# Designing a minibinder for a molybdopterin synthase sulfur carrier subunit

Target, the molybdopterin synthase sulfur carrier subunit of a Marinimicrobia bacterium: MIKVTIKCFSQVKYALGTDELTLEFEMGKTTSQLEQLIREKAHGKLDGISLRVAVNQKYVPNEVELKDGDEVAFIPPVQGG

Starting design, a 77-residue minibinder: QEAVRVLRGILEEAREKEGLDASEEKIEAFLKSIESAGKPFSEISREELERILAEIFPPASVEQLADEMSYFGRPFQ

Here is the predicted structure of the unmutated complex.
């Protein structure tokens, strides 16, 4: 099991009701799978909103495998609304 | 400090990918205002950052810009 911290900004923060949450899951999960889980937790509030992904304060252009202790941020558009 | 490079990158990306009204003149004005505080970016309060942003950029963008700048612009606490 790995433990990942998710930082939530703007639309993501509002959709989830928090600026931070911690999740545990099996090794081998990826940023794309985590994004899907986050969208499910948002109950459709993030539908149609593009999100960029940062791991440990660095943007990742492609999905990456998550490691224990990773910090992931899902970054909505600056002009989203 | 490398904060200036990070802050510029955030503004340039928002302009390029999202159409933020962030001309080179506005980006430079923002960076000069940050530098004029006379202290490291890590010592600039969220309120100061939002005030500087609001002088230059659309109000609707200020919160998200401040969030990104605070997150990526502070490599150490």
């Amino acid at each position: 099991m790995i433990k990942v911290t998710i930082k939530c900004f703007s639309q993501v923060k509002y959709a989830l009701g928090t600026d931070e949450l911690t999740l545990e899951f099996e090794m081998g999960k990826t940023t794309s799978q985590l994004e899907q889980l986050i969208r499910e937790k948002a109950h459709g509030k993030l539908d149609g909103i593009s999100l960029r992904v940062a791991v440990n304060q660095k943007y990742v252009p492609n999905e990456v495998e998550l490691k224990d202790g990773d910090e992931v941020a899902f970054i909505p558009p600056v002009q989203g609304g | 400090q490398e904060a200036v490079r990070v802050l510029r990158g955030i503004l340039e990306e928002a302009r390029e990918k999202e159409g933020l009204d962030a001309s080179e003149e506005k980006i430079e004005a923002f960076l000069k205002s940050i530098e004029s505080a006379g202290k490291p970016f890590s010592e600039i309060s969220r309120e100061e950052l939002e005030r500087i942003l609001a002088e230059i950029f659309p109000p609707a963008s200020v919160e998200q810009l401040a969030d990104e700048m605070s997150y990526f612009g502070r490599p150490f606490q």

The site on the target includes strand residues such as R52, A54 and I75, helix residues Q11, K13 and Y14, and loops carrying F9, S10, Q57 to Y59 and P76 to G80. The binder meets it with helices 1 and 4. All structures and outcomes described here are computed predictions about the interface, not measurements.

## Helix 4 between target S10 and V78

Q: Binder Q64 hydrogen-bonds to target S10 and the P76 backbone, and rests against P76 and V78. What does Q64->R do?

A: Predicted affinity is about the same, so Q64 stays. The arginine keeps the bond to target P76 and lies against I75, P77 and V78, but loses S10. Other contacts form nearby while binder E68 loses its salt bridge to target R52, so gains and losses may cancel.

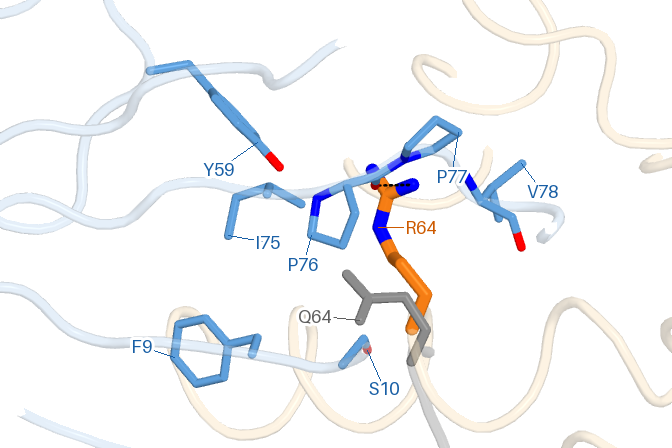
Q64->R, with the old side chain in gray, the new one in orange, and target residues including S10, P76 and V78 in blue. In every panel, a dashed line is a polar contact in that particular model; the description keeps to bonds found in a majority of the models.

Q: What if the same glutamine, bonded to target S10 and P76, is shortened by Q64->N?

A: Predicted affinity rises sharply, and this becomes the best design so far. N64 hydrogen-bonds to target S10, Q11 and the P77 backbone, still touching V78. Binder D67 gains a bond to the target S10 backbone, and binder E68 one to target Y59. A shorter side chain may let the helix settle more snugly.

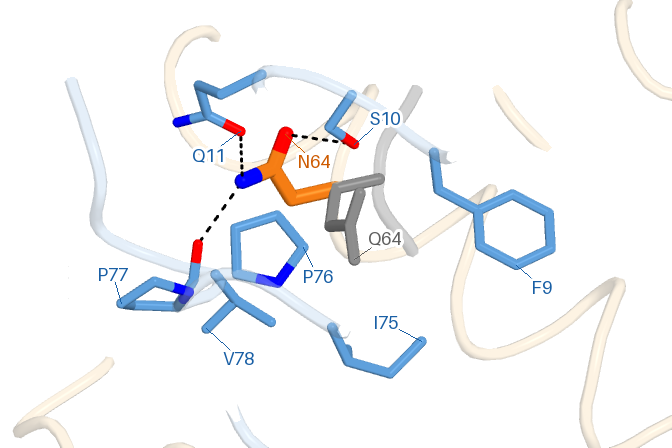
Q64->N among target S10, Q11, P77 and V78.

## Helices 1 and 2

Q: Binder E18 lies against target P77 and V78 and hydrogen-bonds to the backbone of V78 and Q79. How does E18->D fare?

A: The modelled interaction gets weaker, and E18 is kept. The aspartate retains the contacts with target P77 and V78 and adds a salt bridge to R52, but no longer bonds to Q79. Reach along this loop seems to matter more than the added charge pair.

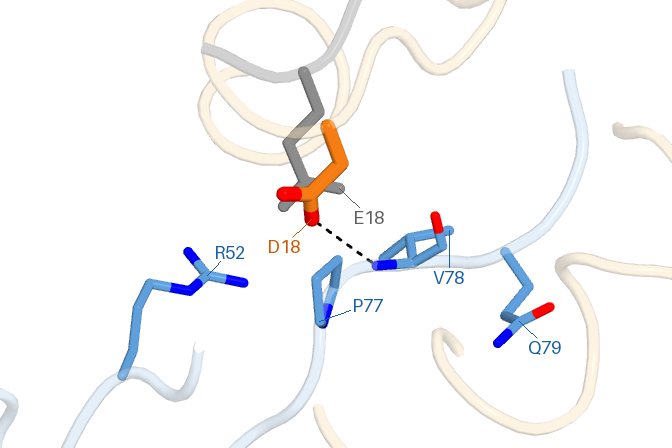
E18->D beside target R52, P77, V78 and Q79.

Q: Binder E28, on helix 2, has no lasting contact with the target. What follows from E28->D?

A: Predicted affinity is essentially unchanged, and the mutation is not kept. The aspartate also makes no consistent contact, which probably explains why its shorter length matters little.

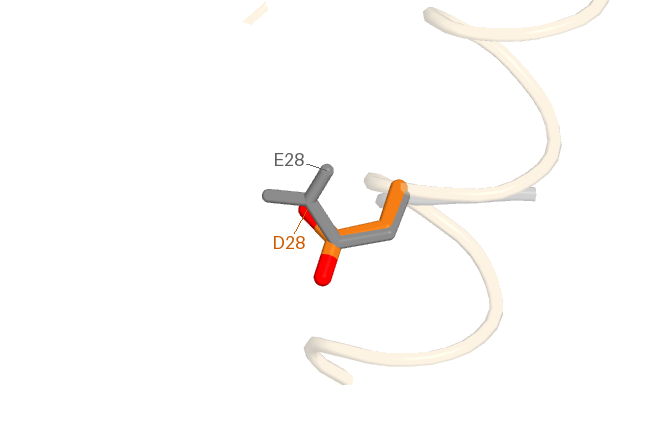
E28->D, with no target residue near enough to draw.

Q: E18->M replaces the carboxylate that bonds to the backbone of target V78 and Q79 with a thioether. What happens?

A: Predicted affinity is far lower, so E18 again stays. Methionine still touches target P77 and V78 but makes none of the hydrogen bonds. Since aspartate keeps some of that bonding and costs less, the polar attachment to the loop appears to be what counts.

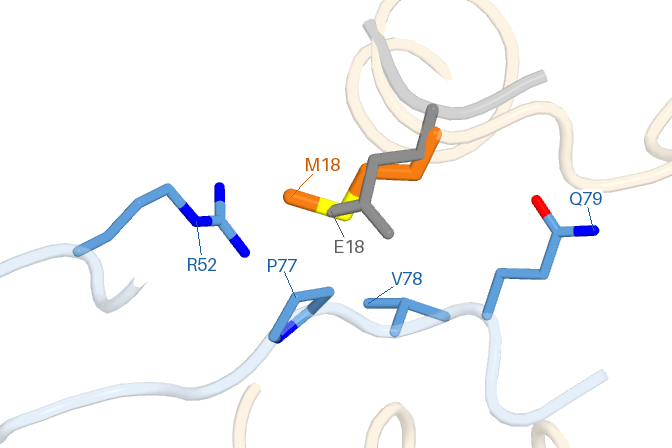
E18->M with target R52, P77, V78 and Q79.

## The face of helix 4 and the adjoining loop

Q: Binder E68 forms a salt bridge with target R52, hydrogen-bonds to Y59 and touches I75. What is the effect of E68->D?

A: Predicted affinity falls, and the variant is set aside. The aspartate only grazes target I75 and V78, and binder Y71 loses its packing against target E71. Although the charge is the same, the side chain is probably too short to reach its polar partners.

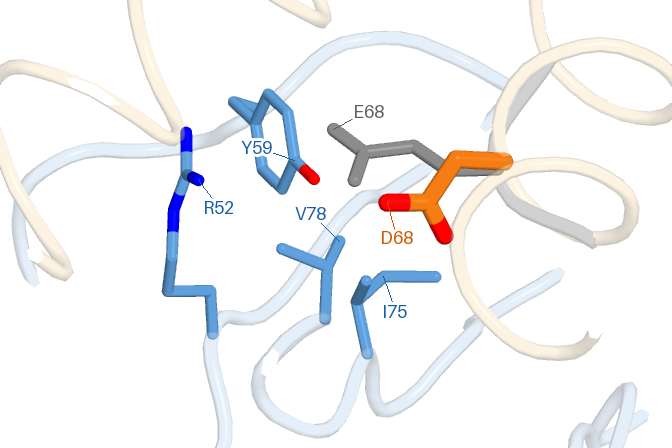
E68->D facing target R52, Y59, I75 and V78.

Q: Binder N64 bonds to target S10, Q11 and the P77 backbone and touches V78. How does N64->W compare?

A: The modelled interaction gets much weaker, and N64 remains. The variant cannot be placed reliably on the target, so its contacts are unknown. The likely problem is that a bulky, rigid indole does not fit between the two target loops.

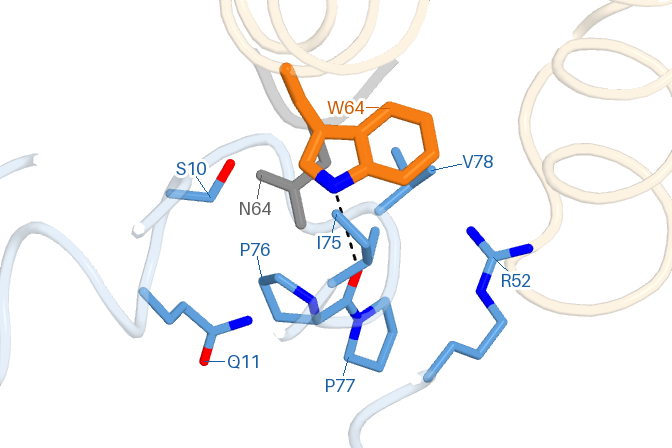
N64->W with target residues including S10, Q11, P77 and V78.

Q: Binder E63 makes a salt bridge with target K13, and both hydrogen-bonds to Y14 and leans on it. What does E63->W bring?

A: Predicted affinity is lower, so the glutamate is retained. Tryptophan loses those contacts and merely brushes target S10. An uncharged ring cannot form the salt bridge, and it apparently finds no packing to compensate.

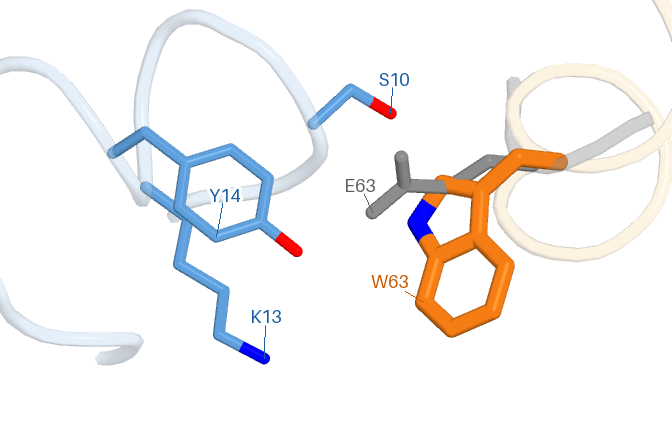
E63->W near target S10, K13 and Y14.

Q: Binder F72 nestles against target A54, Q57, Y59 and I75. What comes of F72->D?

A: Predicted affinity falls steeply, and F72 stays. No dependable bound arrangement emerges. Putting a small charged group on this largely nonpolar patch probably sacrifices packing and adds the cost of stripping water from a carboxylate.

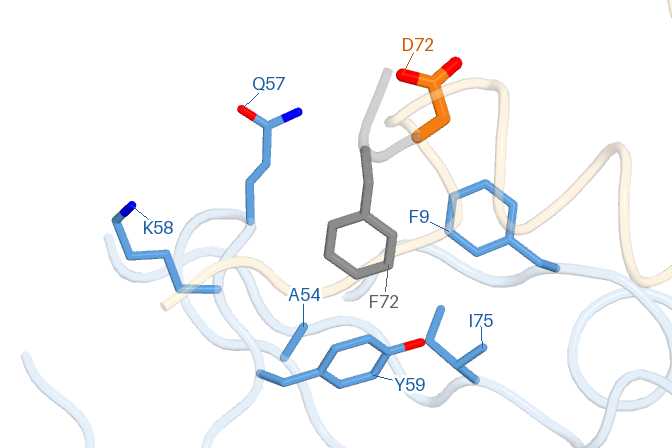
F72->D, laid onto the earlier design's pose, with target residues including A54, Q57, Y59 and I75.

Q: Binder F76, in the loop after helix 4, hydrogen-bonds through its backbone to target Q57. What does F76->Y do?

A: The modelled interaction holds about level, and F76 is kept. Tyrosine makes only slight contact with target Q57. This suggests that neither the former backbone bond nor the added hydroxyl contributes much.

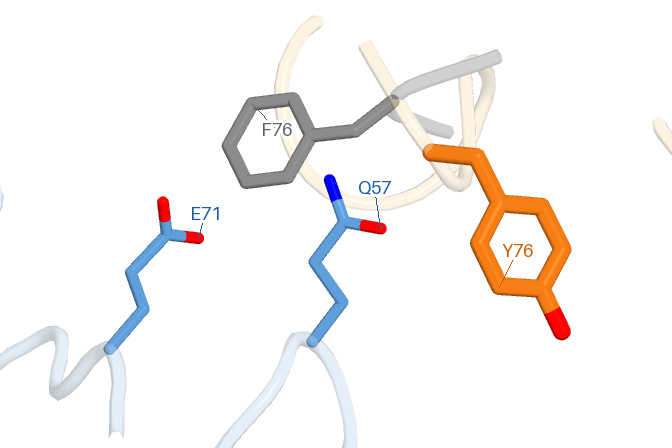
F76->Y beside target Q57 and E71.

Q: F72->S puts a small, neutral side chain where the binder's ring meets target A54, Q57, Y59 and I75. What is the result?

A: Predicted affinity is much lower, and the mutation is dropped. Serine scarcely reaches target Y59. Binder E68 now rests on that tyrosine, while binder Y71 loses its packing against target E71. Since serine and aspartate both do badly, losing the large hydrophobic ring is a likelier cause than charge alone.

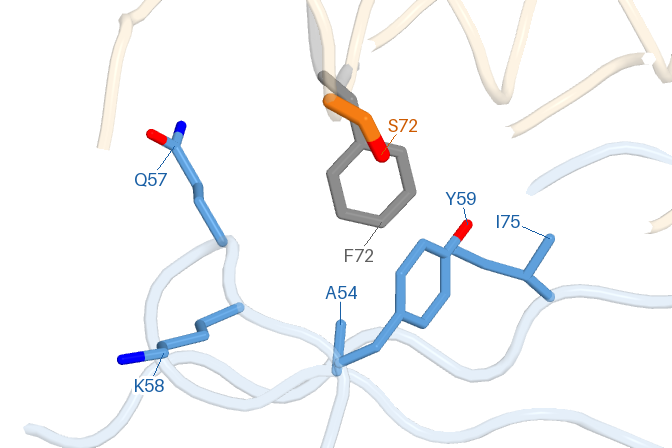
F72->S opposite target A54, Q57, Y59 and I75.

Q: Binder L65 sits against target V78. How does L65->G turn out?

A: The modelled interaction gets far weaker, so L65 remains. The variant's position on the target is too uncertain to assign contacts. Glycine removes the nonpolar side chain and may also destabilize the helix, and this variant cannot separate the two effects.

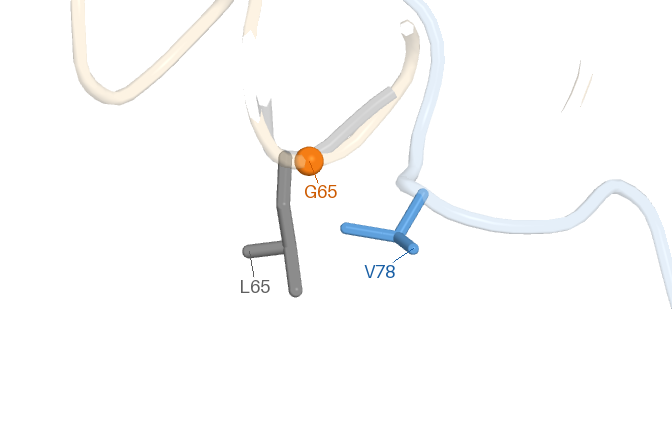
L65->G next to target V78.

Q: Binder S61 hydrogen-bonds to the target V78 backbone, while binder N64 bonds to target S10, Q11 and P77. What happens with S61->A and N64->G together?

A: Predicted affinity stays about where it was, and neither mutation is carried forward. The hydrogen bonds disappear, leaving A61 in faint contact with target V78 and Q79, and G64 with target S10 and V78. The contacts do not explain this tolerance. Small size may matter more than hydrogen bonding at binder position 64, or one mutation may offset the other.

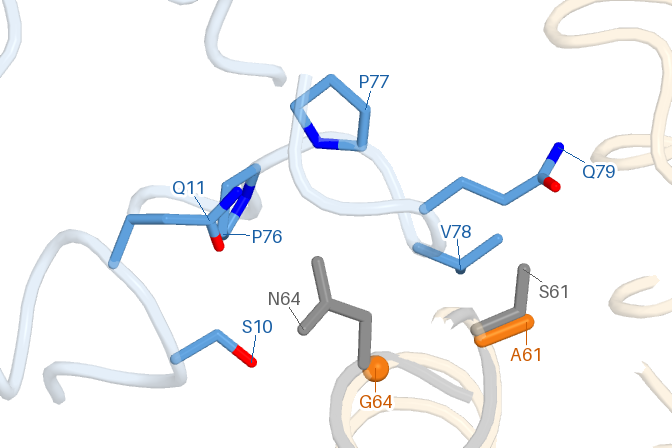
S61->A and N64->G with target S10, Q11 and P76 to Q79.

## Around target R52 and Y14

Q: Binder E13, on helix 1, forms a salt bridge with target R52. What does reversing its charge with E13->R do?

A: Predicted affinity rises, making this variant the best design so far. R13 lies against target R52, bringing two positive charges close together. Arginines can stack their flat guanidinium groups, which might help here, but the contacts alone do not account for the gain.

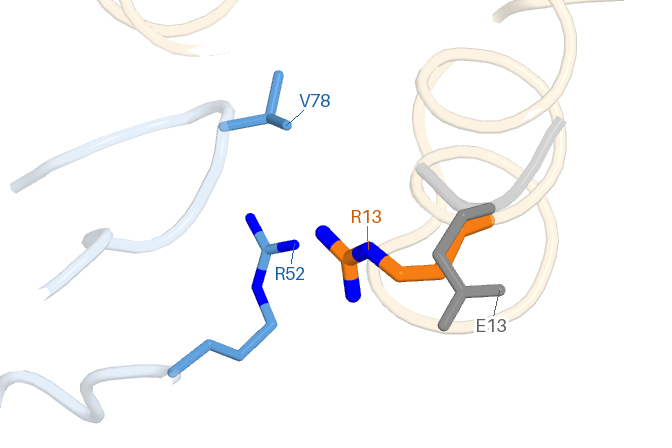
E13->R with target R52 and V78.

Q: In this design, binder E63 hydrogen-bonds to target Y14 and rests against it. How does E63->D fare?

A: The modelled interaction gets weaker, and E63 stays. Aspartate preserves the hydrogen bond to target Y14 but loses the packing. Together with the tryptophan variant, this suggests a need for both a polar tip and glutamate's length.

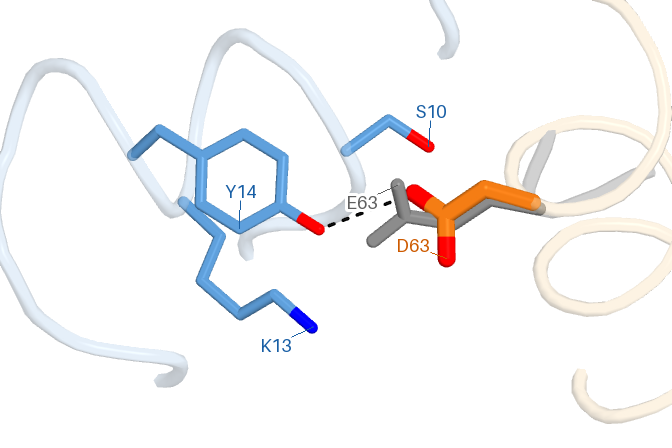
E63->D near target S10, K13 and Y14.

## The two ends of helix 4

Q: Binder P58, in the loop before helix 4, and binder G73, within that helix, have no persistent target contacts. What do P58->A and G73->A do together?

A: Predicted affinity is higher, and both mutations are kept. Neither alanine makes regular contact with the target, so contacts offer no explanation. Alanine favors a helix more than glycine does, and replacing proline may let the loop adjust, but neither mutation can be credited separately.

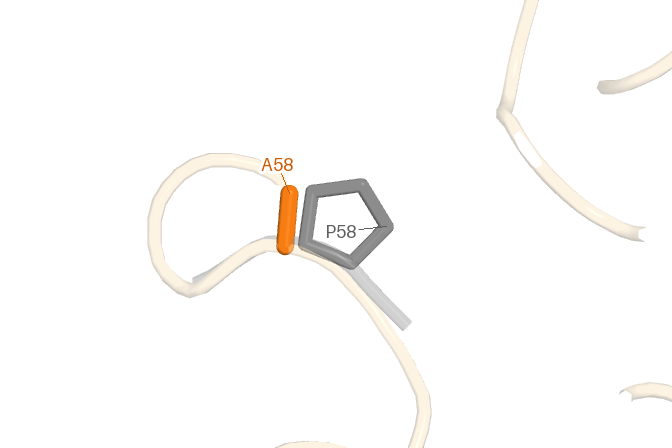
P58->A, with no target residue close enough to show.

## The whole interface

The best design overall carries E13->R, P58->A, Q64->N and G73->A. Its predicted affinity is far higher than that of the starting design, and its interface is modelled with confidence.

Final design: QEAVRVLRGILERAREKEGLDASEEKIEAFLKSIESAGKPFSEISREELERILAEIFAPASVENLADEMSYFARPFQ

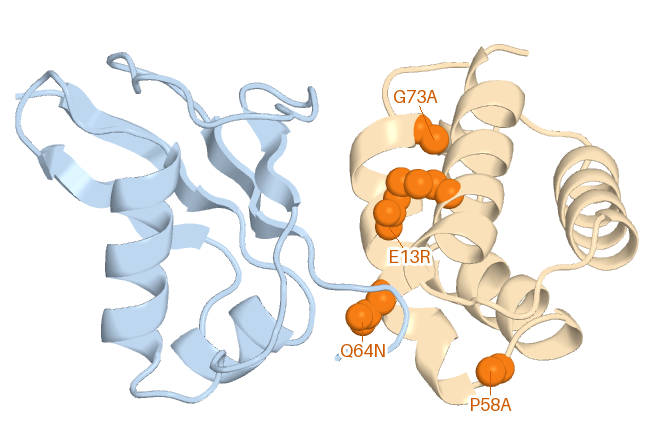
The final complex, with the target in pale blue, the binder in pale orange, and side chains that differ from the start as orange spheres.

The predictions favor a binder whose helix 4 carries most of the interface. It should offer a large hydrophobic side chain at position 72, such as phenylalanine, for the patch around target A54, Y59 and I75, and a nonpolar one such as leucine at 65 for target V78. Binder position 64 is best kept compact, with asparagine the best supported choice. Binder D67 and Y71 also contact the target around F9, although no variant tests them.

Glutamate is favored at three binder positions: 18 for the target backbone around V78, 63 for target K13 and Y14, and 68 for target R52 and Y59. Arginine is preferred to glutamate at binder position 13, and the alanines at 58 and 73 are favored as a pair, in both cases for uncertain reasons.

To keep predicted affinity high, avoid shortening those three glutamates to aspartate, placing methionine at 18 or tryptophan at 63 or 64, stripping position 65 to glycine, or putting a small polar residue at 72.